# Side-chain replacements in a minibinder against a DUF551 protein

The target was a DUF551 domain-containing protein from Gallionellaceae.

Target sequence: MNAVERLQLAQVADYCVRWLKVNGIKVQRVEGDTEQPCIIVKHNAMCDLFEGIVLAYERSQHGERRYGWVYRHGCQIKWVVPAPNPHQVGRMA

Starting binder sequence: MARRLSREARDWFLEVAALAAQYRGSGFASPEETFERAQRRLRLSPAEREAYEPLFQREYRRKLAA

Predicted starting complex, target first:
Amino acid sequence: MNAVERLQLAQVADYCVRWLKVNGIKVQRVEGDTEQPCIIVKHNAMCDLFEGIVLAYERSQHGERRYGWVYRHGCQIKWVVPAPNPHQVGRMA
Amino acid sequence: MARRLSREARDWFLEVAALAAQYRGSGFASPEETFERAQRRLRLSPAEREAYEPLFQREYRRKLAA
Repeated sequence: MNAVERLQLAQVADYCVRWLKVNGIKVQRVEGDTEQPCIIVKHNAMCDLFEGIVLAYERSQHGERRYGWVYRHGCQIKWVVPAPNPHQVGRMA
Repeated sequence: MARRLSREARDWFLEVAALAAQYRGSGFASPEETFERAQRRLRLSPAEREAYEPLFQREYRRKLAA
């Protein structure tokens, strides 16, 4: 990836970070060594409002960790799914 | 008929309403569309939607006035 492409990706990530902030989502870090920026955010209820959330997980000998992510503004926006997940645990008392 | 939402689901539902009001001018959908997304996430029955929509709207207006 050349220098112009790196600058363009940084600009895309910067816009997405600003957009997330004005929508009440806290950005923890940006991971950007791929062709699309990945923005790690702290989960809150706003994350759950995205359309088309993909749920993924990593299983290892250290345990299972679930992630939710969407693609917006040229970026992958990703968060760790809290436990309990309000979409998948008992919603009735 | 319709059961009450768990405390976790109710807290999440009200948090959505409050955040939608707080960030209303930043590109989020109307409170009506936001309620539709939230109720879809919780898979509310028709009876539950009728019961919880007023609570959602009250929380939204409460936060909007703050």

All structures, and all gains or losses in binding, were computed rather than measured.

## L19→I + Y23→S

The mutant L19→I + Y23→S scored above the starting design and became the parent, the design on which further replacements were made. In binder helix 1, L19 had touched only target M46, whereas the β-branched isoleucine also reached target G24 and N44. In the following loop, serine kept the tyrosine's contact with target N23 but gave up G24. Isoleucine may have fitted this surface better, though the credit could not be divided between the replacements.

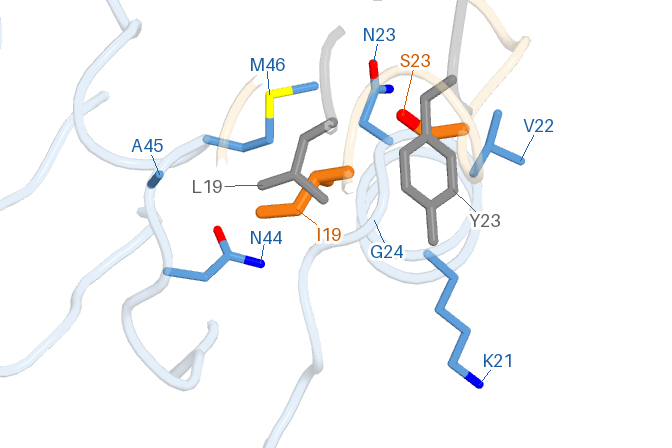
L19→I + Y23→S near target N23, G24, N44 and M46, with old side chains in gray, new ones in orange and target residues in blue. Dashes in these pictures mark polar contacts in a single prediction; the description keeps to bonds found in a majority of the models.

## A9→S + L42→F

The calculation strongly disfavored A9→S + L42→F. In the parent, binder A9 in helix 1 lay against target G90, while L42 in helix 2 had no lasting target contact. The mutant could not be placed reliably on the target, so it was unclear whether added polarity or added bulk was responsible.

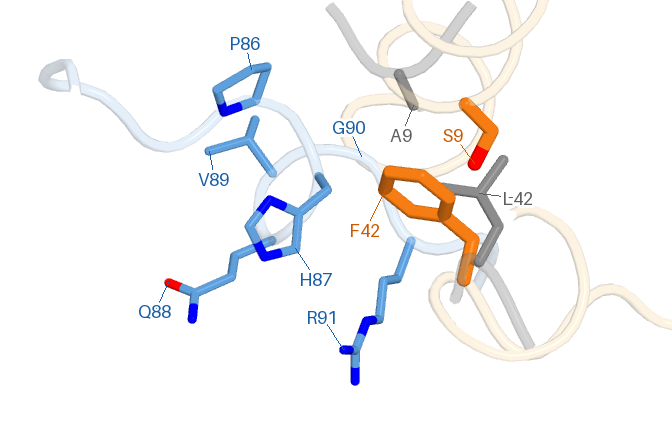
A9→S + L42→F laid onto the parent's pose, beside target P86 through R91.

## W12→F + V16→L

W12→F + V16→L scored far below the parent. Binder W12, in helix 1, had rested on target A45, D48 and L49 and hydrogen-bonded to D48, with V16 meeting A45 one turn later. No dependable binding mode emerged for the mutant. Phenylalanine has a smaller ring and lacks the indole NH donor, a plausible cost, although it was never tested alone.

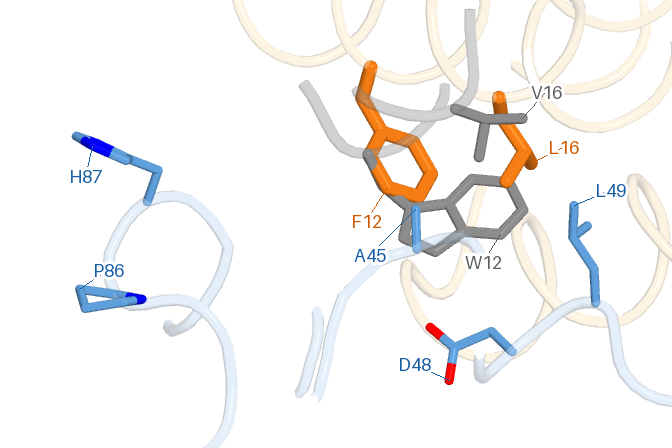
W12→F + V16→L with target A45, D48 and L49.

## A29→G

A29→G was predicted to boost binding greatly and was carried forward. Neither residue at this binder loop position made steady contact with the target, but the neighbors changed. Binder R24 and G25 gained main-chain hydrogen bonds to the backbone of target V22, and binder F28 gained packing against target W19. F28 lost a backbone bond to target N23, and binder R41 lost its packing with target H87. Glycine permits backbone angles that alanine resists, which probably let the loop settle more closely on the target.

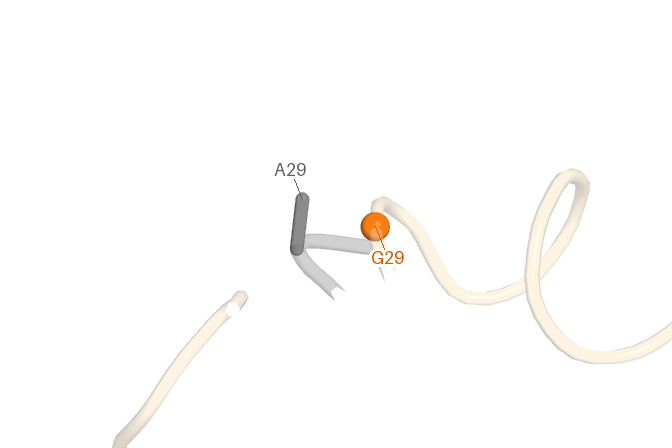
A29→G, with no target residue near enough to be drawn.

## E15→I + G25→I

The predicted effect of E15→I + G25→I was strongly negative. Binder E15, in helix 1, had lain against target A45 and hydrogen-bonded to its backbone, while G25 supplied one of the new loop bonds to target V22. The mutant's placement was uncertain. An isoleucine side chain cannot make the glutamate's bond and would restrict the loop at position 25, so either replacement could have hurt.

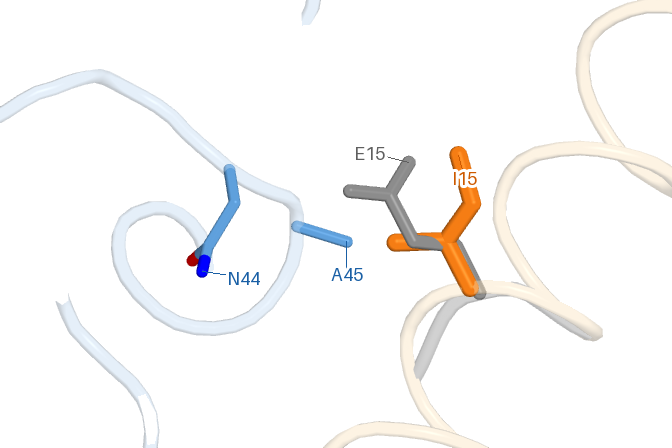
E15→I laid onto the parent's pose, beside target N44 and A45.

## V16→L

On its own, V16→L scored below the parent. Binder V16 had touched only target A45, and leucine extended to M46 and L49 as well. More contact therefore did not mean a better fit; the longer side chain may have crowded this patch.

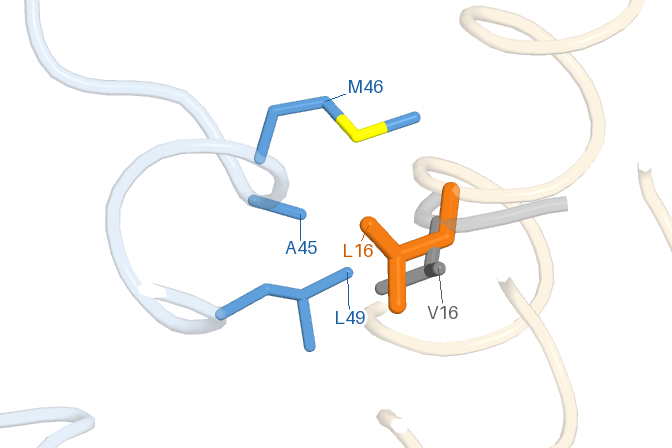
V16→L with target A45, M46 and L49.

## V16→L + I19→L

V16→L + I19→L was predicted to diminish binding. Binder L16 again spread over target A45, M46 and L49, while the restored L19 kept target N44 and M46 but lost G24. Leucine at 19 did not rescue V16→L, and any cost of its own remained unresolved.

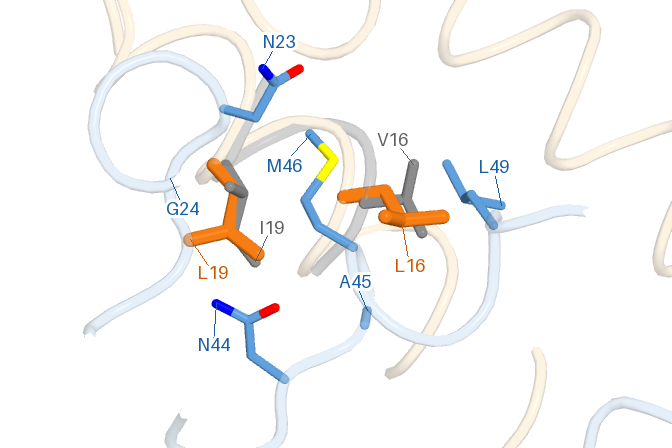
V16→L + I19→L with target G24, N44, A45, M46 and L49.

## I19→Q + F35→V

The mutant I19→Q + F35→V scored far below the parent. Glutamine retained only target M46, losing G24 and N44, and binder R37 came away from target L49. A flexible polar side chain was probably a poor substitute for compact, nonpolar isoleucine. Position 35, in binder helix 2, had no consistent target contact with either residue, but shrinking it may have disturbed the binder's own packing.

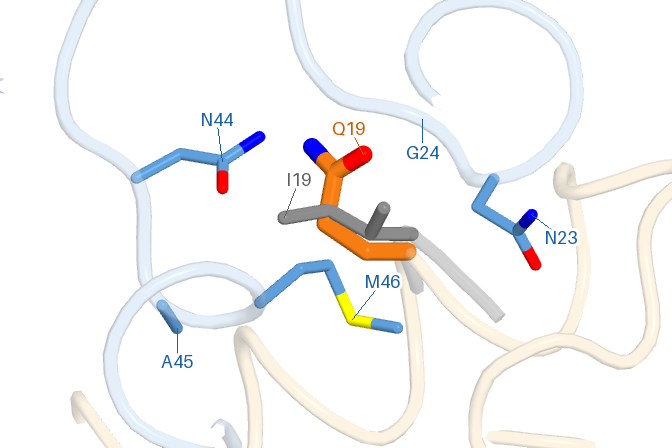
I19→Q with target G24, N44 and M46.

## E15→N + R41→Y

E15→N + R41→Y was disfavored by the calculation. The shorter asparagine only grazed target A45 and lost the bond to its backbone. In binder helix 2, tyrosine traded the arginine's hydrogen bond to the backbone of target D48 for packing against D48, P86 and H87, plus a backbone bond to H87. The loss at 15 may have outweighed this packing, or tyrosine may have carried its own cost.

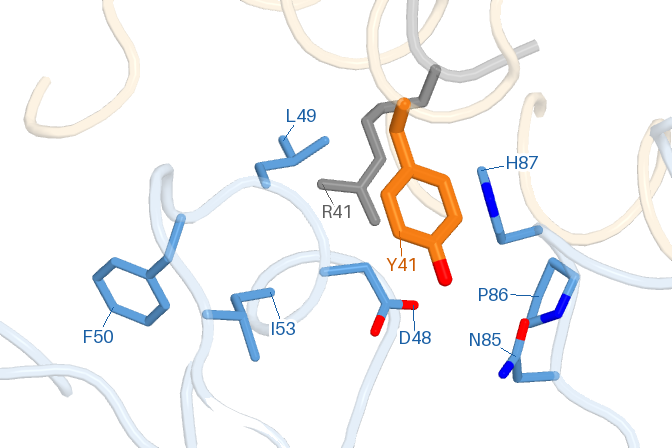
R41→Y with target D48, P86 and H87.

## T34→I + R41→F

For T34→I + R41→F the predicted effect was positive, and both helix 2 replacements entered the parent. Like tyrosine, binder F41 gave up the arginine's hydrogen bond and lay against target D48, P86 and H87. Proline and histidine rings offer good packing surfaces for an aromatic side chain. Binder T34 had only brushed target M46 and L49, and I34 brushed L49 alone. The contacts thus pointed toward F41, although no mutant isolated it.

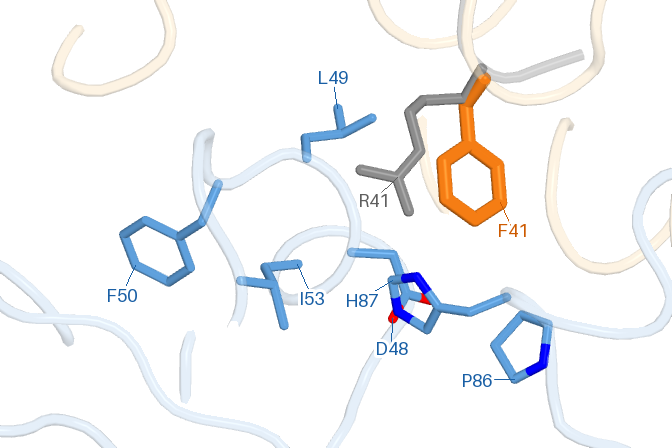
R41→F with target D48, P86 and H87.

## V16→R + G27→R

V16→R + G27→R was predicted to diminish binding sharply. Binder V16 had sat against target A45, and the backbone of loop residue G27 had bonded to target N23. The mutant gave no trustworthy complex. Long, charged side chains probably suited one or both sites poorly, consistent with the cost of even leucine at 16.

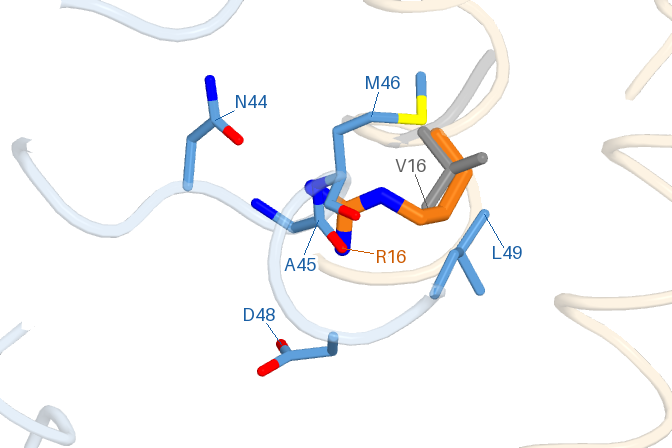
V16→R laid onto the parent's pose, near target A45, M46, D48 and L49.

## G25→A + G27→T

The calculation heavily disfavored G25→A + G27→T. Binder T27 kept the backbone bond to target N23, added hydrogen bonds to target W19 and N23, and leaned on W19. However, binder residues 24 and 25 both lost their main-chain bonds to target V22, and binder F28 lost W19. The new bonds apparently could not compensate for the disrupted loop.

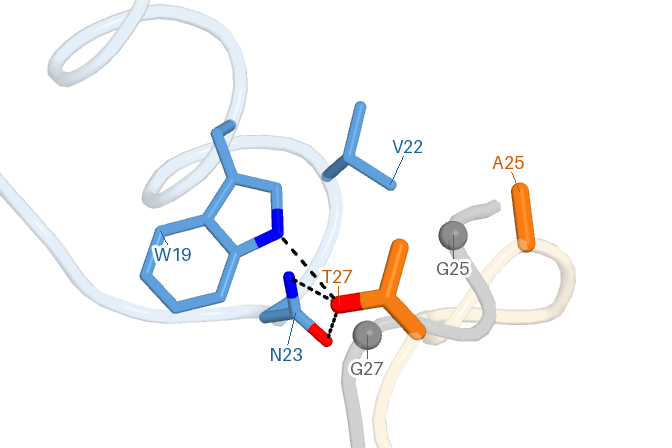
G25→A + G27→T with target W19, V22 and N23.

## S23→M + S26→T

S23→M + S26→T, both in the binder loop, scored far below the parent. Methionine added target G24 to the serine's contact with N23. At 26, threonine lost the backbone bond to target N23 and only skimmed N23 and M46. Its branching may have distorted the loop, though the bulkier methionine could also have contributed.

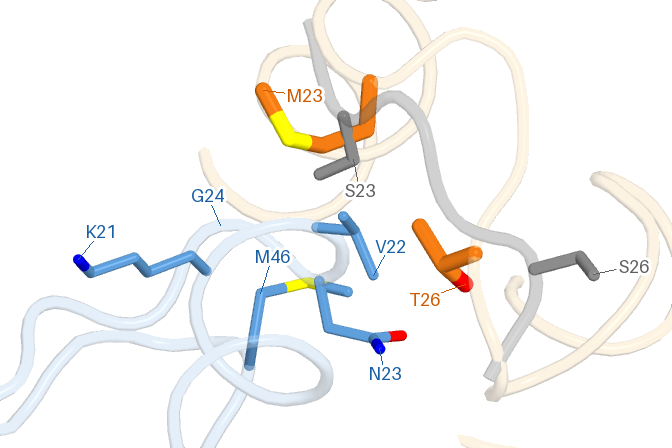
S23→M + S26→T with target N23, G24 and M46.

## I19→V

I19→V scored about level with the parent, which kept its isoleucine. Valine reached the same target residues, G24, N44 and M46. This suggested that a β-branched, nonpolar side chain was sufficient and that the extra carbon of isoleucine added little.

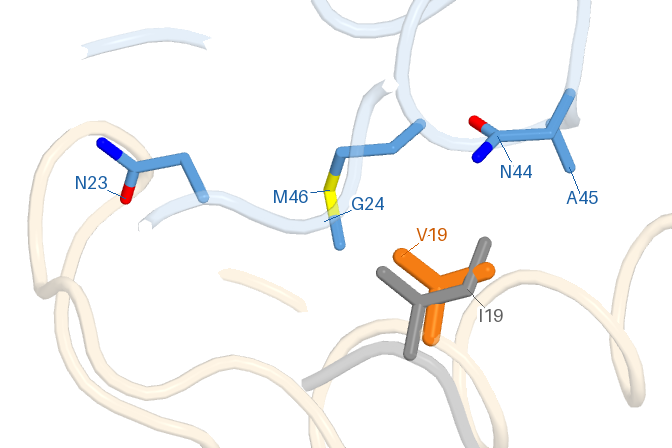
I19→V with target G24, N44 and M46.

## E15→M + L44→Y

E15→M + L44→Y had a large negative predicted effect. Binder E15 had contacted target N44 and A45 and bonded to the A45 backbone, whereas binder L44, in a loop, had no regular target partner. The mutant could not be positioned with confidence. Every mutant lacking E15 had fared poorly, hinting that its bond mattered, but each carried a second replacement.

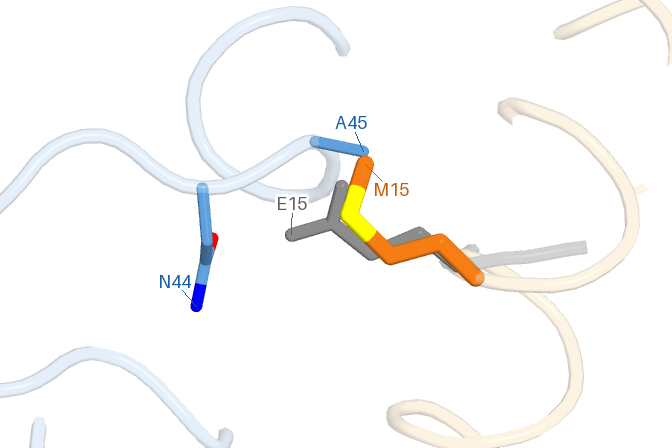
E15→M laid onto the parent's pose, beside target N44 and A45.

## A9→W + L42→W

A9→W + L42→W scored below the parent. Binder A9 had lightly touched target M92, L42 had no persistent contact, and neither tryptophan engaged the target steadily. The contacts did little to explain the decline.

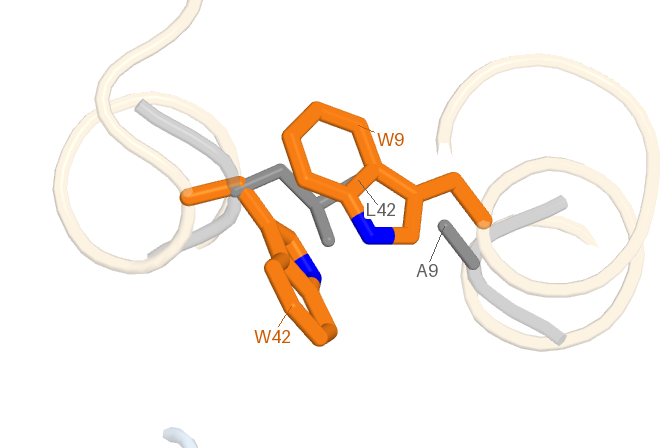
A9→W + L42→W, with the parent laid onto the mutant's pose and no target residue near enough to be drawn.

## G25→V

G25→V was strongly disfavored by the calculation. Valine packed against target N23 and M46, but the main-chain bonds from binder residues 24 and 25 to target V22 disappeared, and binder V16 left target A45. This single replacement supported what the isoleucine and alanine mutants had suggested: the loop probably needed glycine at 25 to pair with the target backbone.

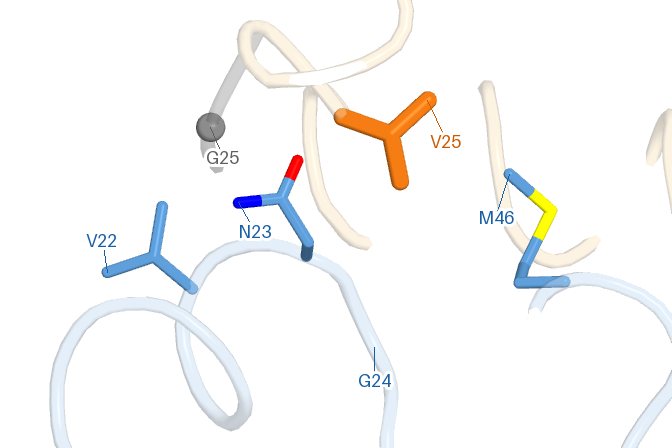
G25→V with target V22, N23, G24 and M46.

## The resulting design and the target's preferences

The best design carried L19→I + Y23→S + A29→G + T34→I + R41→F. It scored far above the start, and its interface was predicted with confidence.

Final sequence: MARRLSREARDWFLEVAAIAAQSRGSGFGSPEEIFERAQRFLRLSPAEREAYEPLFQREYRRKLAA

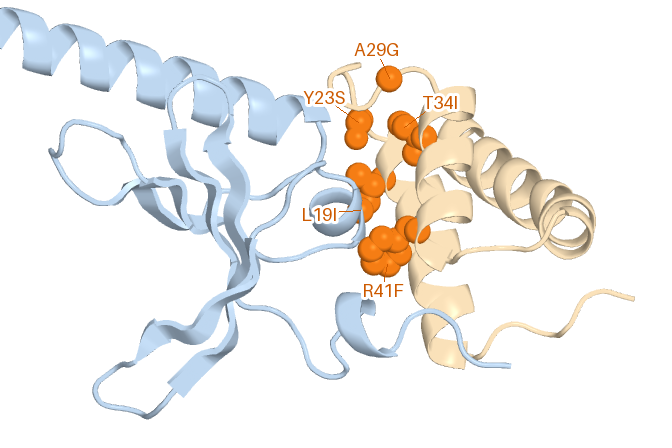
The final complex, with the target in pale blue, the binder in pale orange and side chains that differ from the start as orange spheres.

The predictions most clearly favored a glycine-rich binder loop, with the backbone of residues 24 to 27 bonded to target V22 and N23. Glycine was preferred at 25 and 29, and the serines at 23 and 26 fared better than a larger pair. This loop set the aromatic F28 against target W19, N23, I25, M46, L49 and F50.

Along the binder helices, the favored design used W12 and E15 for both packing and hydrogen bonds around target A45 and D48. It paired these with a compact valine at 16, isoleucine or valine at 19 beside target M46, and phenylalanine at 41 against target P86 and H87.

The calculations argued against any side chain tried at 25 and against extra bulk at 16. Less directly, through double mutants, they also disfavored glutamine at 19 and the loss of W12 or E15. Added side-chain contacts were a poor trade whenever the loop's backbone bonds to target V22 were lost.